Recognition of an acidobacterial VOC domain-containing protein by a minibinder

The target was a VOC domain-containing protein from unclassified Acidobacteriota, possibly a single domain of it: MPQGHRTVTPFIHPRGVPSYIDFLTRAFSAVEEFRHEVQGLIMHARIRIGDGAIEMADTKGRAEPMKTAFYLYVADCDALYQQAVSAGATPLSPPVDQWYGDRVGSVQDAMGITWYIARPA

The starting design was an 89-residue minibinder: GKPKKVTVVLTVKNKDGKTEEVKLTYNLEALRRRGSRPHSVDVDAIDGLRLRVDVRAVDDEVSVRVRVLGVDDDDDDDDFYYYYRVYLQ

The predicted pose of the binder on its target:
């Protein structure tokens, strides 16, 4: 098991991987760890957000992006929520305190992926 | 300033003059966190050529190794050649 890898890593196929990586960098302070590119197509890329990672590749138009959601635990969810909206994500719910103690907001990105942005209790 | 990225540009050319460029770009800090363990990737290039590229960064030294794994379509390894360049940015 390579260090920095977990048993399960999300693998997604966004439309236009370079633009999507740029969005993740601006929205969530993501760090691009690695990119494998052939003739302008991203064959594989690994993006780290905090202590987690998401991998991705271009579909070459053969598969539709799968809608999914990610749940982020961060120290300052209000700041990250605003950062994501400023980067172009669509606000779904502003951060509010939940009955179970978390404070949670949500946004949707251009790929249709929902991001829950939370501060733990 | 100090470089932040390592880019390996691998060029593969077959006997007919067809050329393919493969670009591998690494965040240097992420490579260093791997210690002495290289990042390895298998690259499928033109004519079924398969290469393994290992990249690591230890201290101030970046090491790259490229190995031929095989050719799937024609089993004629003599009909291609490749080279690579490493850029620190």
């Amino acid at each position: 098991m390579p260090q920095g890898h977990r048993t399960v890593t999300p693998f997604i196929h966004p439309r236009g991987v370079p633009s999507y990586i740029d969005f993740l960098t601006r929205a969530f302070s993501a760090v691009e760890e690695f990119r494998h590119e052939v003739q302008g197509l991203i064959m594989h890329a690994r993006i780290r957000i905090g202590d987690g990672a998401i991998e991705m590749a271009d579909t070459k138009g053969r598969a539709e992006p799968m809608k999914t959601a990610f749940y982020l635990y961060v120290a300052d969810c209000d700041a990250l929520y605003q950062q994501a909206v400023s980067a172009g994500a669509t606000p779904l719910s502003p951060p509010v305190d939940q009955w179970y103690g978390d404070r949670v907001g949500s946004v949707q990105d251009a790929m249709g992926i929902t991001w829950y942005i939370a501060r733990p209790a | 300033g100090k470089p932040k990225k390592v880019t390996v540009v691998l060029t593969v050319k077959n006997k007919d003059g067809k050329t393919e460029e493969v670009k591998l770009t690494y965040n240097l800090e992420a490579l260093r966190r791997r210690g002495s363990r290289p990042h390895s990737v298998d690259v499928d290039a033109i004519d079924g050529l398969r290469l393994r590229v290992d990249v690591r960064a230890v201290d101030d030294e970046v090491s790259v190794r490229v190995r031929v794994l095989g050719v799937d379509d024609d089993d004629d390894d003599d009909d291609f050649y490749y080279y690579y360049r490493v850029y620190l940015q």

All structures and binding effects described here were predicted by computation, and none is an experimental observation.

Versus the starting design, the E20Q+A30Q mutant was predicted to bind far worse. Glu20, on the binder's second strand, had rested against target Val38, and Ala30, in its first helix, against target Glu33. The mutant could not be placed reliably on the target. Glutamine may have been too long for the space occupied by alanine, but the pair did not separate the two effects.

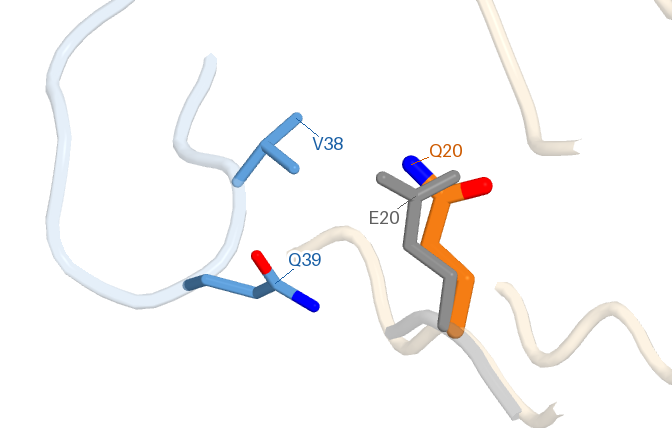
E20Q near target Val38 and Gln39, with the mutant laid onto the earlier design's pose and, as in all close-ups, the old side chain gray, the new one orange and target residues blue. The close-ups each come from a single predicted structure, whose polar contacts are dashed; the text counts only contacts that most of the models share.

A30K+H39F probably left the binder holding the target much less tightly than the current lead, still the starting design. His39, on the binder's third strand, had lain against target Phe34. Phenylalanine might have suited that aromatic neighbor, and lysine at position 30 the acidic target Glu33, yet no dependable complex emerged. Plausible chemical pairings were evidently not enough.

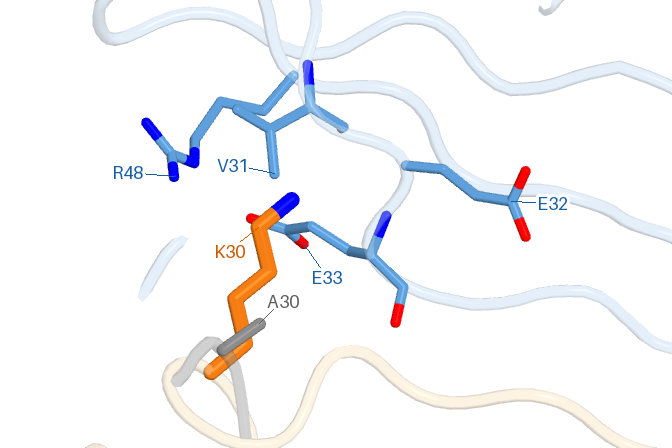
A30K near target Val31, Glu32, Glu33 and Arg48, with the mutant laid onto the earlier design's pose.

Computationally, the binder carrying V22I+A30K bound very unfavorably compared with the current lead. Binder Val22, on the second strand, had packed against target Val38, and isoleucine added only a methylene group, but the binding geometry became uncertain. Lengthening Ala30 was common to all the mutants so far, which suggested limited room beside target Glu33, although an accompanying mutation could have contributed each time.

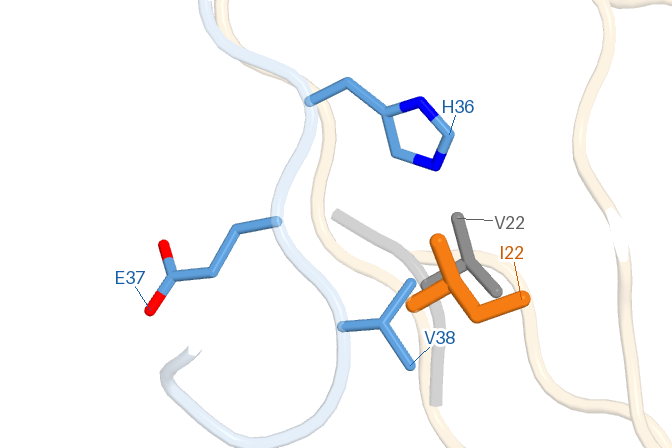
V22I near target His36, Glu37 and Val38, with the mutant laid onto the earlier design's pose.

In the V22R mutant, predicted recognition of the target was far poorer than in the current lead. The compact valine that had met target Val38 gave way to a long, charged side chain, and no trustworthy binding mode remained. This mutation stood alone, so position 22 appeared to reject arginine's bulk, its charge or both.

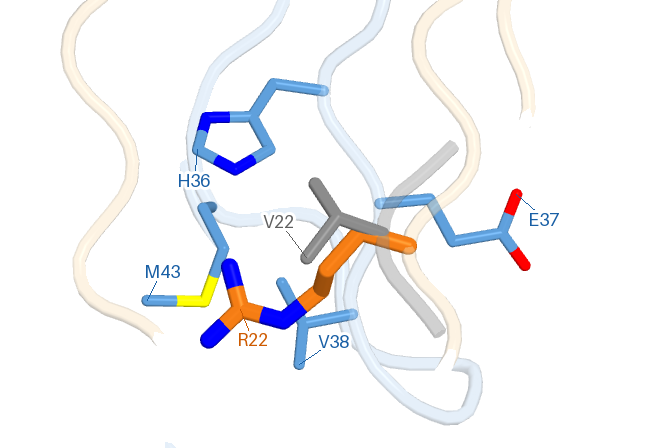
V22R near target His36, Glu37, Val38 and Met43, with the mutant laid onto the earlier design's pose.

Modelling of R33D+H39M against the target placed it below the current lead. Arg33, in the binder's first helix, had sat near the like-charged target Arg48, but the shorter aspartate scarcely reached that residue. Met39 kept the contact with target Phe34 and added target Glu33. Binder Lys23 and Val43 gained packing on target Glu37 and His36, respectively, while binder Leu24 lost Phe34. Removing an apparent repulsion brought no net benefit in this pair.

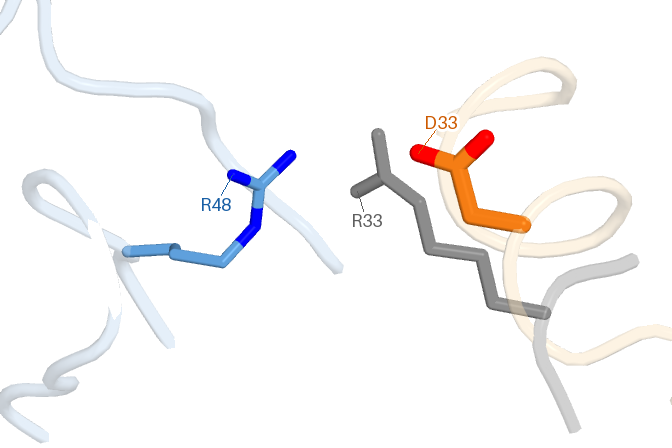
R33D beside target Arg48.

Of the current lead and the N27L mutant, the better predicted binder was the mutant, which became the new lead. At the end of the binder's second strand, leucine kept both the backbone hydrogen bond and the packing that asparagine had made with target Glu33. Farther along, binder Glu21 gained a backbone hydrogen bond to target Gln39, binder Glu20 packed on Gln39, and binder Lys23 on target Glu37. Leucine may have fitted the nonpolar stem of Glu33 better and helped the paired strands settle over a longer stretch.

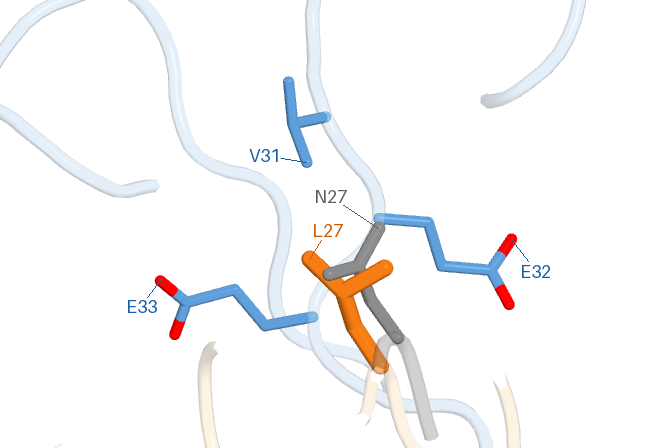
N27L beside target Val31, Glu32 and Glu33.

Versus the current lead, E20R+Y26F was computed to bind far worse. Binder Glu20 had lain on target Val38 and Gln39, and Tyr26, on the same strand, on target Phe34. The mutations reversed a charge and removed a ring hydroxyl. With no credible complex to inspect, the loss could not be assigned to either.

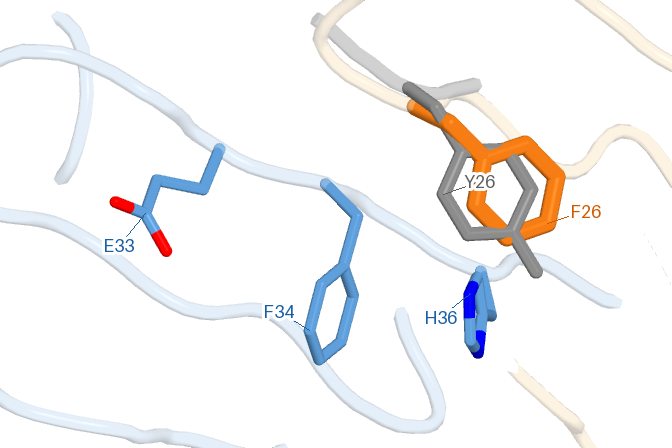
Y26F near target Glu33, Phe34 and His36, with the mutant laid onto the earlier design's pose.

L27G probably left the binder gripping the target far less tightly than the current lead, and its position on the target was no longer well defined. Glycine could in principle have kept leucine's backbone hydrogen bond to target Glu33. However, it offered no side chain for packing, and its flexibility may have loosened the end of the strand.

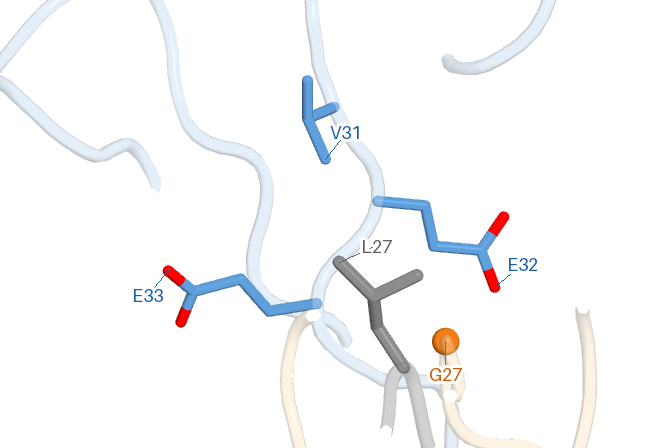
L27G beside target Val31, Glu32 and Glu33.

Computationally, the binder carrying E21Q+L24R bound much less favorably than the current lead and found no convincing orientation. Binder Glu21 had bonded to target Gln39 through its backbone, which glutamine could also have done. Leu24, midway along the second strand, had packed on target His36. Placing a charge at this nonpolar position seemed the likelier cause, although it was not tested alone.

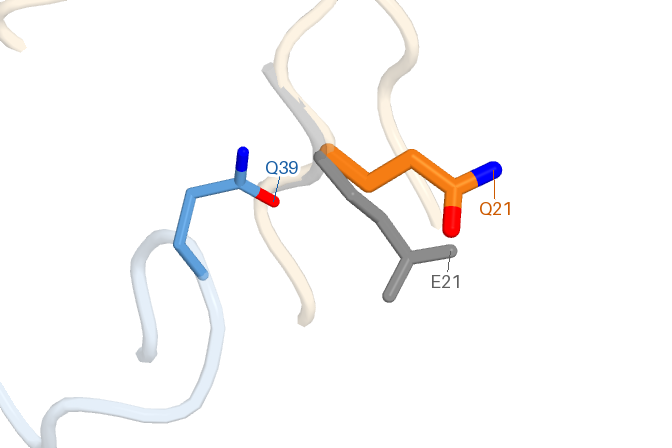
E21Q near target Gln39, with the mutant laid onto the earlier design's pose.

In the K5R+R37E mutant, predicted recognition was improved over the current lead, and both mutations were carried forward. Lys5, on the binder's first strand, had made no lasting contact, whereas arginine, with its longer reach and planar hydrogen-donating tip, bonded to the backbone of target Glu32. Binder loop position 37 had no persistent contact before or after, and binder Glu20 lost its packing on target Gln39. The new bond offered a plausible explanation, but an indirect effect of the charge reversal could not be excluded.

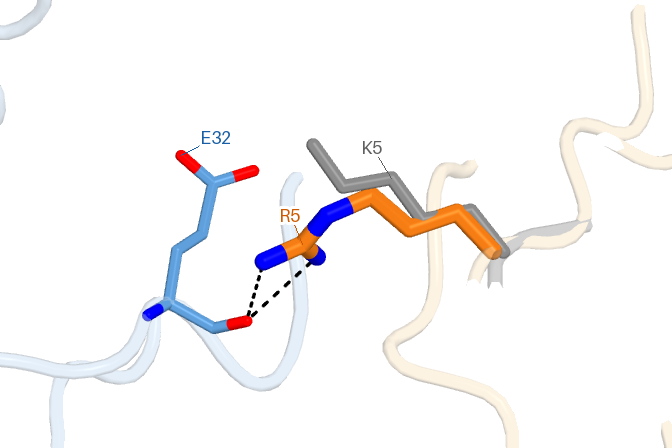
K5R beside target Glu32.

Modelling of T25I placed it about level with the current lead, so it was not kept. Both threonine and isoleucine are branched at the beta carbon and suit strands, and the backbone hydrogen bond from this position to target Arg35 survived. Isoleucine added packing on Arg35, while binder Lys23 lost its packing on target Glu37, changes that may have cancelled.

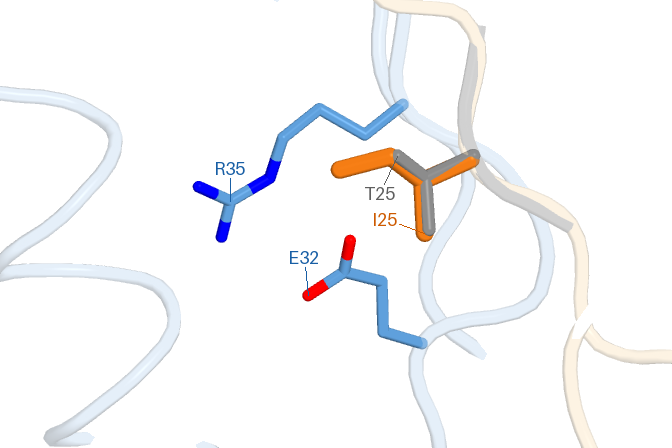
T25I beside target Glu32 and Arg35.

Of the current lead and the E20Q mutant, neither was clearly the better predicted binder, and the lead stood. Glutamine kept the packing on target Val38 and added target Gln39. Binder Glu21 gained a hydrogen bond from its backbone to Gln39, and binder Tyr26 both bonded to and packed on target His36, but binder Leu24 and Val41 lost target Phe34. Position 20 thus needed no negative charge in this background, which cast further suspicion on A30Q in the first mutant.

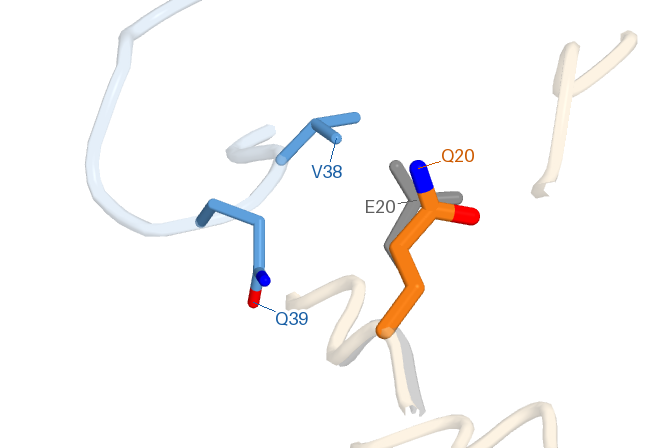
E20Q beside target Val38 and Gln39.

Versus the current lead, T19Q+Y26V was predicted to bind worse. Binder position 19 only grazed target Gln39 with either side chain. Val26 still touched target Phe34, but binder Leu24 and Val41 lost that ring, and binder Ala30 lost target Glu33, despite added contacts from binder Glu20 and Glu21 to Gln39. The large tyrosine may have supported the surrounding packing, though T19Q could have shared in the effect.

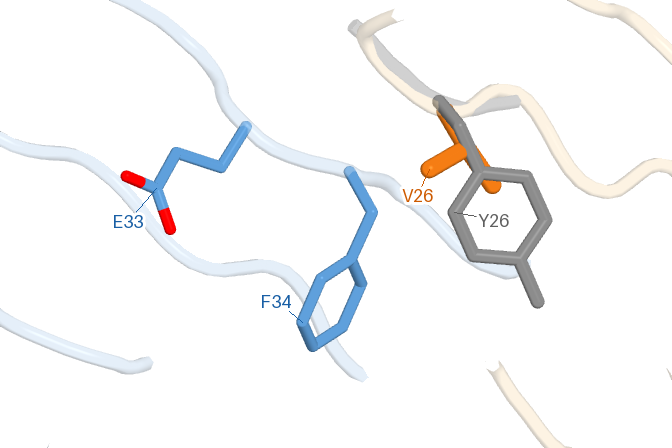
Y26V beside target Glu33 and Phe34.

R5Q+L27M probably left the binder attached far less tightly than the current lead. Binder Gln5 did not maintain arginine's hydrogen bond to the backbone of target Glu32. Met27 preserved the backbone bond and packing with target Glu33 and also reached target Val31. Either the missing bond or methionine's more flexible, unbranched chain could have been responsible, and the added contact did not compensate.

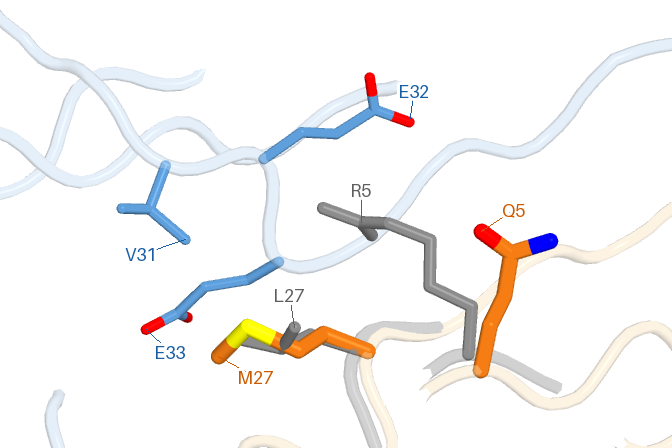
L27M and R5Q beside target Val31, Glu32 and Glu33.

Computationally, the binder carrying L24Q bound very unfavorably compared with the current lead. Leucine had packed on both target Phe34 and His36, while glutamine kept only His36. Since the Phe34 contact had also vanished in the E20Q mutant without a penalty, the cost more likely came from putting a polar amide against this aromatic surface. That reading also fitted the earlier mutant containing L24R.

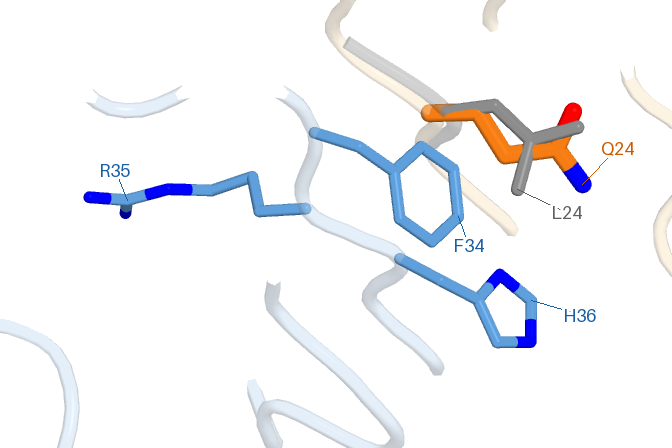
L24Q beside target Phe34, Arg35 and His36.

In the E20D+V22S mutant, predicted recognition was improved over the current lead, which it replaced. Both binder side chains had packed on target Val38. Asp20 now only brushed Val38 and target Gln39, Ser22 formed a hydrogen bond to target His36, and binder Lys23 lost its packing on target Glu37. A small hydroxyl group able to meet the histidine may have been worth more than the packing surrendered. A preference for small residues would also fit the mutants bearing isoleucine or arginine at position 22, although E20D may have contributed.

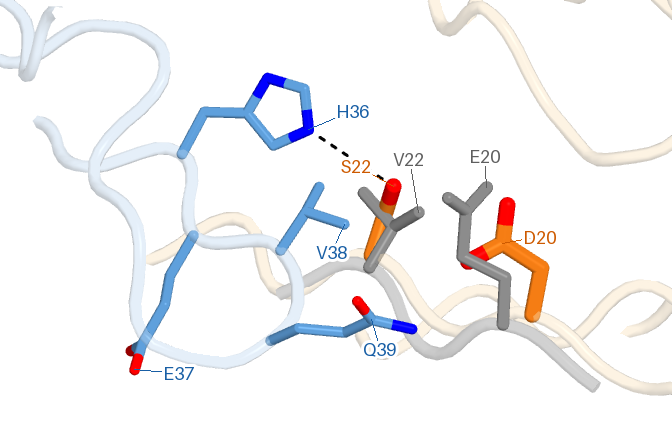
V22S and E20D beside target His36, Glu37, Val38 and Gln39.

Modelling of L27I placed it far below the current lead, and leucine was retained. Isoleucine made the same backbone hydrogen bond and packing with target Glu33, so the contacts did not explain the loss. One possibility was that branching next to the backbone fitted poorly where the strand gave way to the helix. Both leucine and the original asparagine branch one carbon farther out.

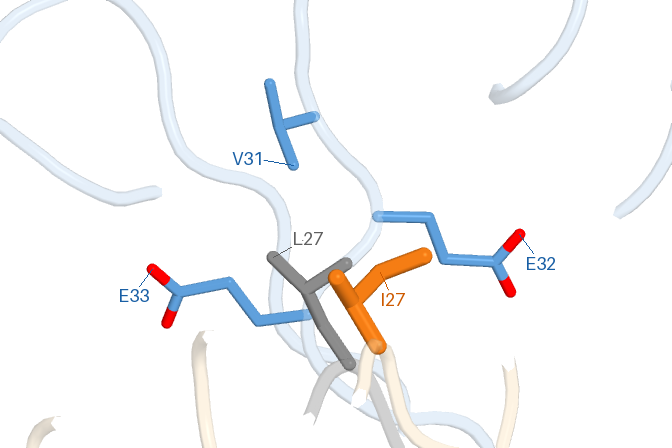
L27I beside target Val31, Glu32 and Glu33.

The best design overall carried K5R+E20D+V22S+N27L+R37E. It had a confidently modelled interface and was predicted to bind far better than the starting design: GKPKRVTVVLTVKNKDGKTDESKLTYLLEALRRRGSEPHSVDVDAIDGLRLRVDVRAVDDEVSVRVRVLGVDDDDDDDDFYYYYRVYLQ

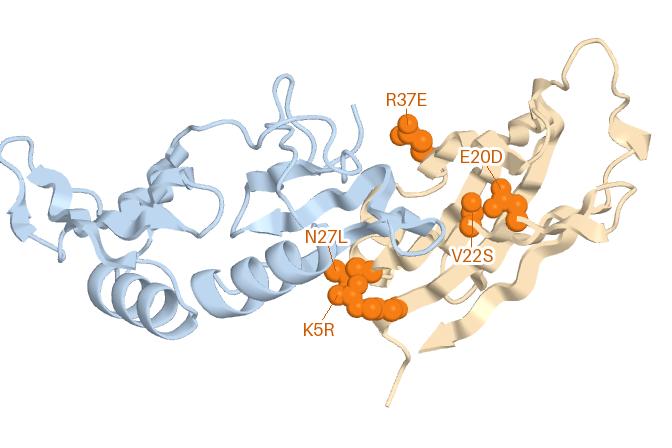
The whole final complex, with the target pale blue, the binder pale orange and the side chains that differ from the start as orange spheres.

The predictions favored a binder that paired its second strand with the target's, through backbone hydrogen bonds from binder Lys23, Thr25 and Leu27 to target Glu37, Arg35 and Glu33, respectively. Beside this pairing, target Phe34 and His36 formed an aromatic surface, which binder Leu24, Tyr26, His39 and Val41 covered between them. Position 24 called for a nonpolar side chain, and tyrosine remained the safest choice at 26. Position 27 was especially selective, preferring leucine to asparagine, isoleucine and glycine. Threonine or isoleucine served at 25, and glutamate, glutamine or aspartate could be accommodated at 20.

Around this core, the predictions favored an arginine at binder position 5 reaching the backbone of target Glu32 and a small serine at 22 bonding to target His36, though each arrived with a second mutation. In the final helix arrangement, binder Glu29 and Arg33 formed salt bridges with target Arg48 and Glu33, respectively, and binder Arg34 packed on target Pro2. The changes to avoid were arginine at 22, polar residues at 24, glycine or isoleucine at 27 and, less certainly, long side chains in place of Ala30.